# A nanobody against a Chloroflexota DUF1641 protein

A glycine set in a helix left an open patch among the side chains at this site on the target, a DUF1641 domain-containing protein from Chloroflexota. The binder was a 117-residue nanobody. All structures and binding changes came from computer prediction, with no laboratory measurement.

Target sequence: MNEIKRQQFKKQLDQLSGPIDLLSDPNLGNLFEILQKVLDDRSLQPEEIVENLGAAVEAVQAAMPDLSGMVDTAEVAKSMLELVGELLSNLGDFSS

Starting nanobody: QVQLAESGGGLVQPGGSLRLSCSASGGTSGIIIMGWYRQAPGKQRELVASIYMDPSGVTNYADSVKGRFTISRDNVEKRVYLEMNNLKPEDTAVYYCNAIDRDDDYWGQGTQVTVSS

Modelled complex:
Amino acid sequence: MNEIKRQQFKKQLDQLSGPIDLLSDPNLGNLFEILQKVLDDRSLQPEEIVENLGAAVEAVQAAMPDLSGMVDTAEVAKSMLELVGELLSNLGDFSS
Amino acid sequence: QVQLAESGGGLVQPGGSLRLSCSASGGTSGIIIMGWYRQAPGKQRELVASIYMDPSGVTNYADSVKGRFTISRDNVEKRVYLEMNNLKPEDTAVYYCNAIDRDDDYWGQGTQVTVSS
Repeated sequence: MNEIKRQQFKKQLDQLSGPIDLLSDPNLGNLFEILQKVLDDRSLQPEEIVENLGAAVEAVQAAMPDLSGMVDTAEVAKSMLELVGELLSNLGDFSS
Repeated sequence: QVQLAESGGGLVQPGGSLRLSCSASGGTSGIIIMGWYRQAPGKQRELVASIYMDPSGVTNYADSVKGRFTISRDNVEKRVYLEMNNLKPEDTAVYYCNAIDRDDDYWGQGTQVTVSS
């Protein structure tokens, strides 16, 4: 991921920090931390990025049926899942 | 406004195979992820497999199905498939197609998979 795209993703992720802190959902908090790690650590290879994100995304998805009555939590979860998809679509740009 | 239709469930012996299919119709342009959940009697609904509908096409699998199940997609037609191989009695459940959309979440009506001798 080139530096411009990396900073764009960091800004998008930062917009979610307030809602994630307020909601206190452990799966969203964990995914947020891993996204921060992926965006900050330039030494991660594409396969490491996919591995780090995979388990966190799975945990959020596994919780999704329980979030249907928790509208704000479900909205943040969808935003995070969409951001992950966009990031993964740009992994080819990370080849150093 | 998205409608999901599943097919392909049934009765199979242990070690057997089934292929589930799910099609999405209606306003499908906002779909982020499609996938499969399952629910056995007396258990909570659990994620089985999912696939991103964006260009990444990245998949996720529950640990219990890795190496046995494969999810795939037709992104033009908004269809997903679950190939289930080496089926075990513990795979017995109702399987639900799911679409995670920007606006809402959608679920199919479910298709029964029974693995029994």

Numbering ran sequentially along each chain, not by an antibody scheme. Replacements were always in the binder, and each design was compared with the parent, the best design up to that point.

## Design 1: I32M/S56Q

I32M/S56Q was predicted to be strongly destabilizing for binding. In the parent, CDR1 Ile32 lay against target Glu82, while CDR2 Ser56 touched target Leu88 and Ser89, hydrogen bonding to the latter through its backbone. The variant had no reliable pose, and either longer side chain could have been responsible.

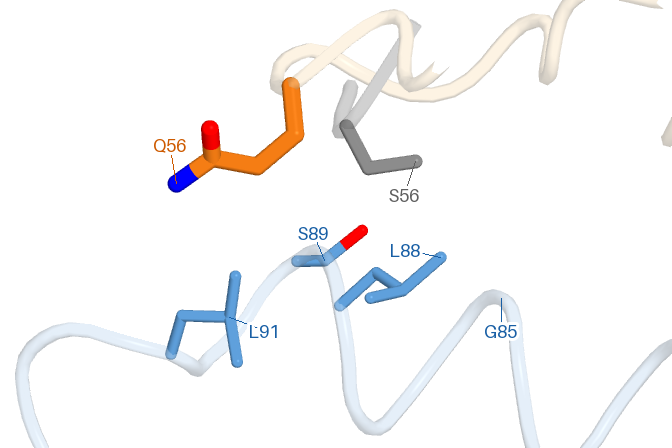
S56Q near target Gly85, Leu88, Ser89 and Leu91, with the old side chain gray, the new one orange and target residues blue. Throughout, dashed lines are the polar contacts of just the one model drawn; some don't hold up in repeat predictions, and the text doesn't count them.

## Design 2: Y52S

For Y52S, predicted binding was far lower. CDR2 Tyr52 had covered target Leu81, Val84 and Gly85 and hydrogen bonded to the Leu81 backbone. No dependable complex emerged, probably because serine could neither cover that patch nor reach the backbone.

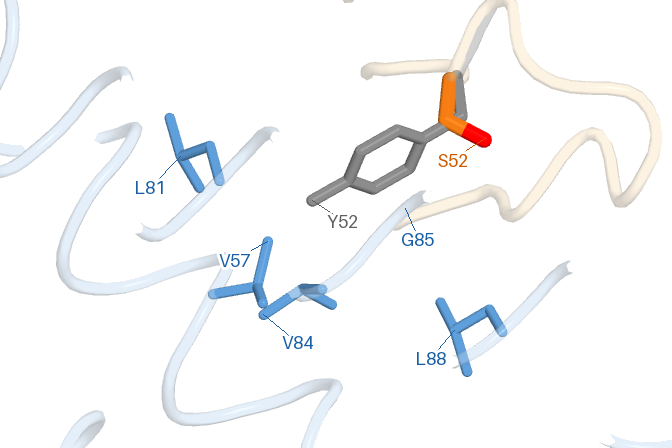
Y52S laid onto the parent's pose, near target Leu81, Val84 and Gly85.

## Design 3: I100T

Introduced into CDR3, I100T severely compromised the predicted affinity. Ile100 had rested against target Met64 and Lys78, and the variant could not be placed with confidence. Smaller and more polar, threonine may have matched the methionine and the lysine's hydrocarbon stem poorly.

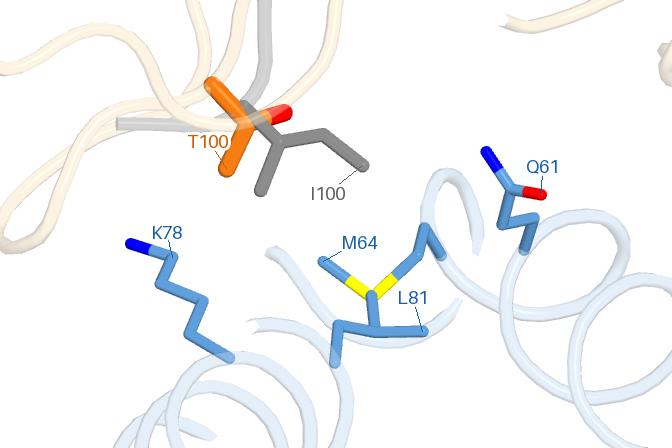
I100T laid onto the parent's pose, near target Met64, Lys78 and Leu81.

## Design 4: D101Y

As a variant of the parent, D101Y was expected to bind far more weakly. CDR3 Asp101 had only grazed target Lys78, so its contacts did not explain why no convincing pose remained. An altered loop shape was one possibility.

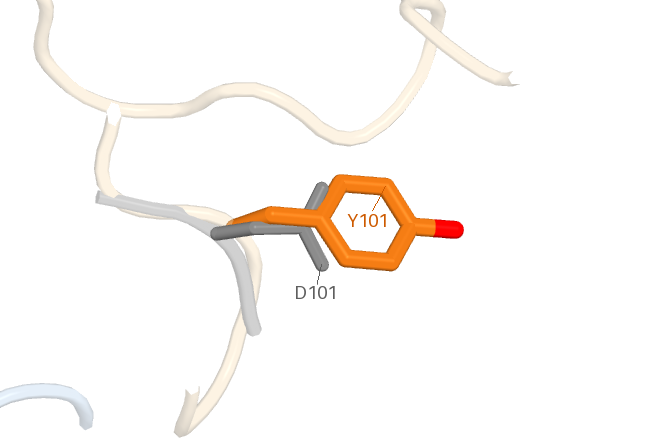
D101Y laid onto the parent's pose, with no target residue close enough to draw.

## Design 5: S50F

The computed verdict on S50F was a large loss of binding. CDR2 Ser50 had hydrogen bonded to target Gln61. Phenylalanine lacked the hydroxyl and probably crowded this polar spot, although the pose was too uncertain to tell.

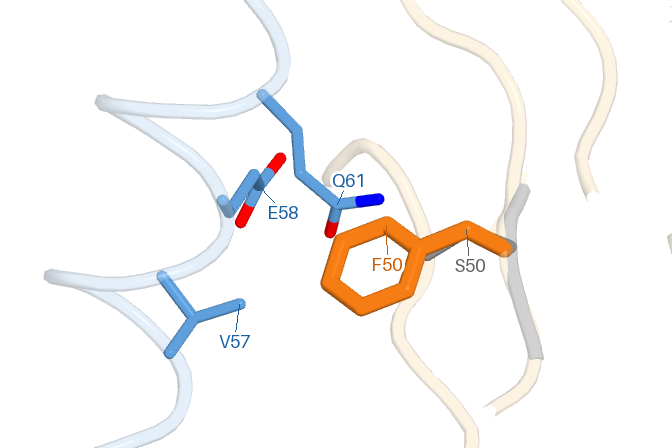
S50F laid onto the parent's pose, near target Val57, Glu58 and Gln61.

## Design 6: I32M

For I32M alone, predicted binding held about steady. Met32 kept the contact with target Glu82 and also reached Lys78. Elsewhere, binder Arg102 gained a hydrogen bond to target Ser79, while binder Leu47 lost touch with target Glu58. This tolerance pointed to S56Q, alone or in combination, as the difficulty in design 1. The parent was kept.

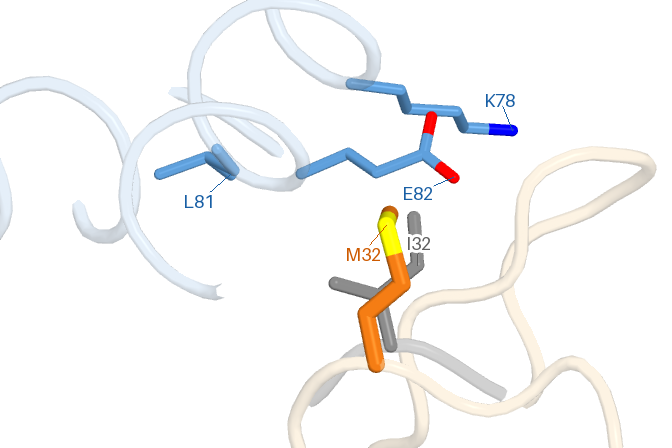
I32M near target Lys78, Leu81 and Glu82.

## Design 7: D105H

Introducing D105H left the modelled affinity badly compromised. CDR3 Asp105 had formed a salt bridge with target Lys78, and the variant gave no trustworthy pose. The bulkier ring may have fitted poorly, but shape could not be separated from the loss of charge.

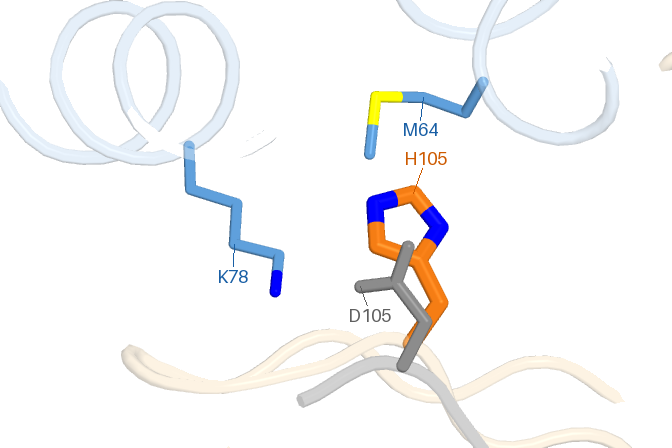
D105H laid onto the parent's pose, near target Met64 and Lys78.

## Design 8: S29D

The S29D variant was predicted to be a stronger binder and became the parent. Neither serine nor aspartate at this CDR1 position touched the target consistently, so the contacts left the gain unexplained.

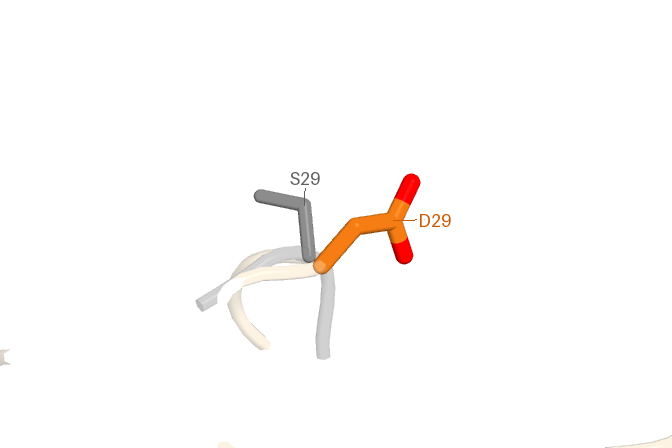
S29D, with no target residue close enough to draw.

## Design 9: I33L/S50T

I33L/S50T was computed to be destabilizing for binding. In this parent, CDR1 Ile33 met target Gln61 and Leu81, whereas Leu33 met only Leu81. Thr50 retained the serine's hydrogen bond to Gln61 and also pressed against that residue. The fit around Gln61 may have suffered from either replacement.

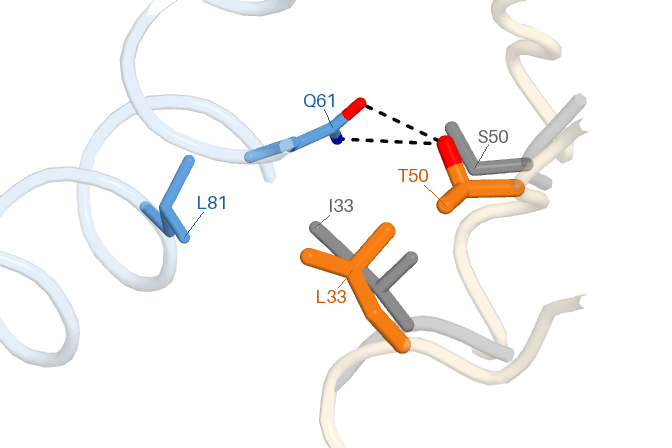
I33L/S50T near target Gln61 and Leu81.

## Design 10: P55N

For P55N, predicted binding was higher, and it joined S29D in the parent. Both proline and asparagine merely brushed target Ser89. With contacts unchanged, one possible explanation was that removing proline's backbone constraint let CDR2 settle more comfortably.

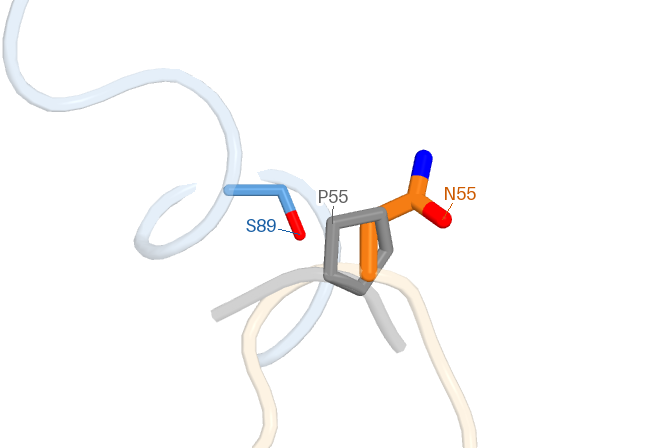
P55N near target Ser89.

## Design 11: D54Y

Placed in CDR2, D54Y sharply reduced the expected affinity. Asp54 had sat against target Gly85. Tyr54 instead hydrogen bonded to the backbone of target Glu82, and binder Ser56 lost its contact with target Leu88. The larger side chain seemed to disturb the loop's close approach to the helix.

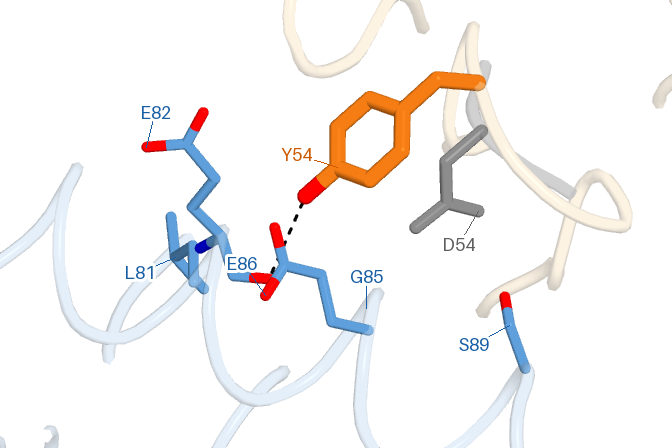
D54Y near target Glu82, Gly85 and Ser89.

## Design 12: S50L/V58K

Relative to the parent, S50L/V58K was predicted to be a much weaker binder, with no credible pose. Leucine could not make Ser50's hydrogen bond to target Gln61, and lysine put a charge where CDR2 Val58 had met nonpolar target Leu88. Either could have accounted for the loss.

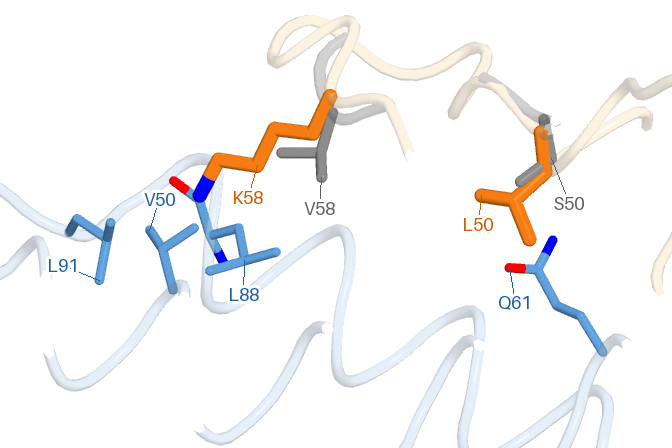
S50L/V58K laid onto the parent's pose, near target Val50, Gln61, Leu88 and Leu91.

## Design 13: D54E/I100L

The prediction for D54E/I100L was heavily destabilized binding. No reliable pose was found, although both replacements were conservative. Glutamate added length where Asp54 had met target Gly85, and leucine shifted the branching where Ile100 had met target Met64 and Lys78. One or both positions apparently depended on exact shape.

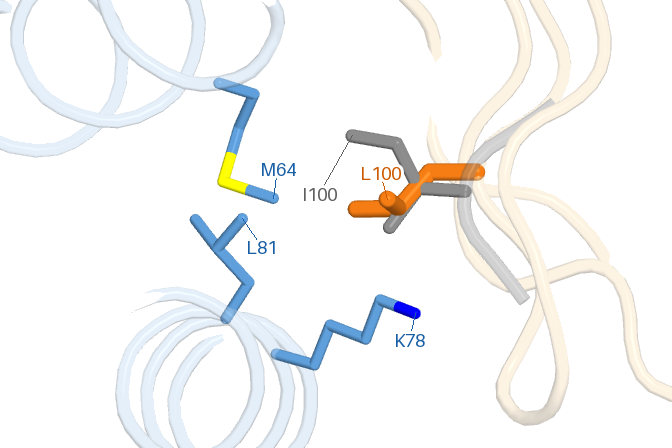
I100L near target Met64, Lys78 and Leu81.

## Design 14: Y52L/D104Y

For Y52L/D104Y, modelled binding was far lower, and the pose was uncertain. Leucine lacked the ring that Tyr52 had laid over target Leu81 and Gly85, and its hydroxyl for the Leu81 backbone. CDR3 Asp104 had scarcely met target Lys78. Design 2 made position 52 the likelier cause, without excluding D104Y.

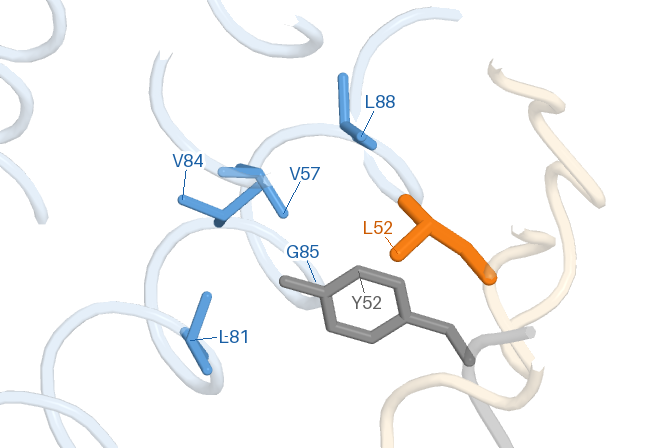
Y52L near target Val57, Leu81, Val84, Gly85 and Leu88.

## Design 15: Y52W

Introduced into the binder, Y52W compromised the predicted affinity. Trp52 still covered target Leu81 and Gly85 and added Val57, Val84 and Leu88, but lost the hydrogen bond to the Leu81 backbone. Binder Asp54 left target Gly85 and hydrogen bonded to Ser89, binder Ser56 lost its hydrogen bond and packing with Ser89, and binder Val58 reached target Val50. Broader nonpolar contact apparently could not replace tyrosine's hydroxyl and fit.

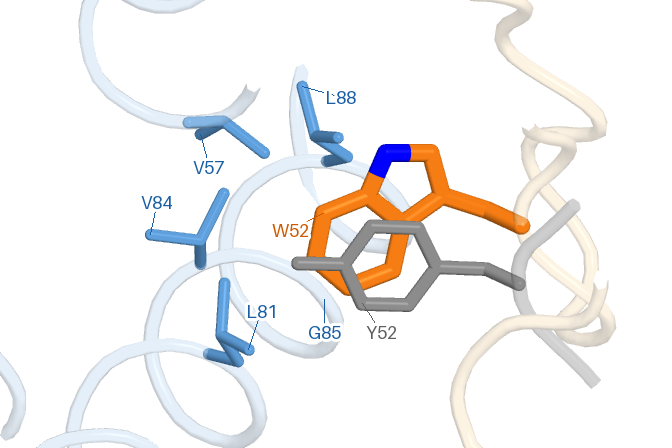
Y52W near target Val57, Leu81, Val84, Gly85 and Leu88.

## Design 16: V58F/D105N

As a variant of the parent, V58F/D105N was expected to bind more strongly, and both replacements were kept. Phe58 retained valine's contact with target Leu88 and extended to Val50 and Gly54, a nonpolar surface suited to a ring. Asn105 gave up the salt bridge to target Lys78 and rested on Met64, while the backbones of binder Arg102 and Asp103 gained hydrogen bonds to Lys78. The salt bridge was thus dispensable here, but neither replacement could be credited alone.

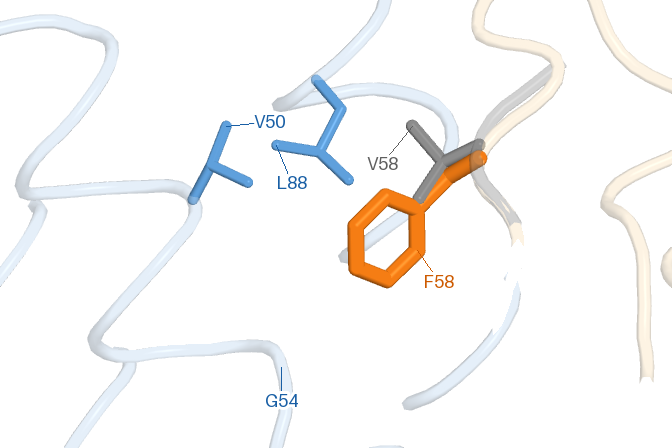
V58F near target Val50, Gly54 and Leu88.

## The resulting nanobody

The best design was S29D/P55N/V58F/D105N. It was predicted to bind far better than the starting nanobody, with moderate confidence in its interface.

Final sequence: QVQLAESGGGLVQPGGSLRLSCSASGGTDGIIIMGWYRQAPGKQRELVASIYMDNSGFTNYADSVKGRFTISRDNVEKRVYLEMNNLKPEDTAVYYCNAIDRDDNYWGQGTQVTVSS

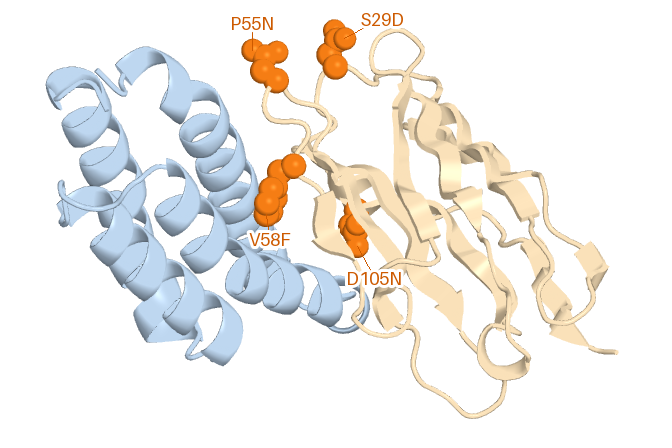
The final complex, with the target pale blue, the binder pale orange and side chains differing from the start shown as orange spheres.

## What the target wanted from a binder

The predictions favored a close CDR2 fit around target Gly85: tyrosine at binder position 52 to cover the helix and bond to the Leu81 backbone, with short Asp54 and Ser56 alongside. Target Gln61 was best met by the small hydroxyl side chain of binder Ser50, and target Met64 and Lys78 by the branched, nonpolar Ile100.

Binder Ile33 on target Leu81, Arg102 paired with target Glu82, and framework Tyr37, Arg45, Leu47 and Trp107 around target Gln61 and Pro65 completed the modelled interface, though none was varied alone. Position 32 accepted isoleucine or methionine. Aromatic Phe58 and neutral Asn105 were favored as a pair, while Asp29 and Asn55 helped with little or no direct contact.

The predictions argued against added bulk at positions 50 and 54, exchanging Tyr52 or Ile100, tyrosine at 101, histidine at 105 and, less certainly, glutamine at 56.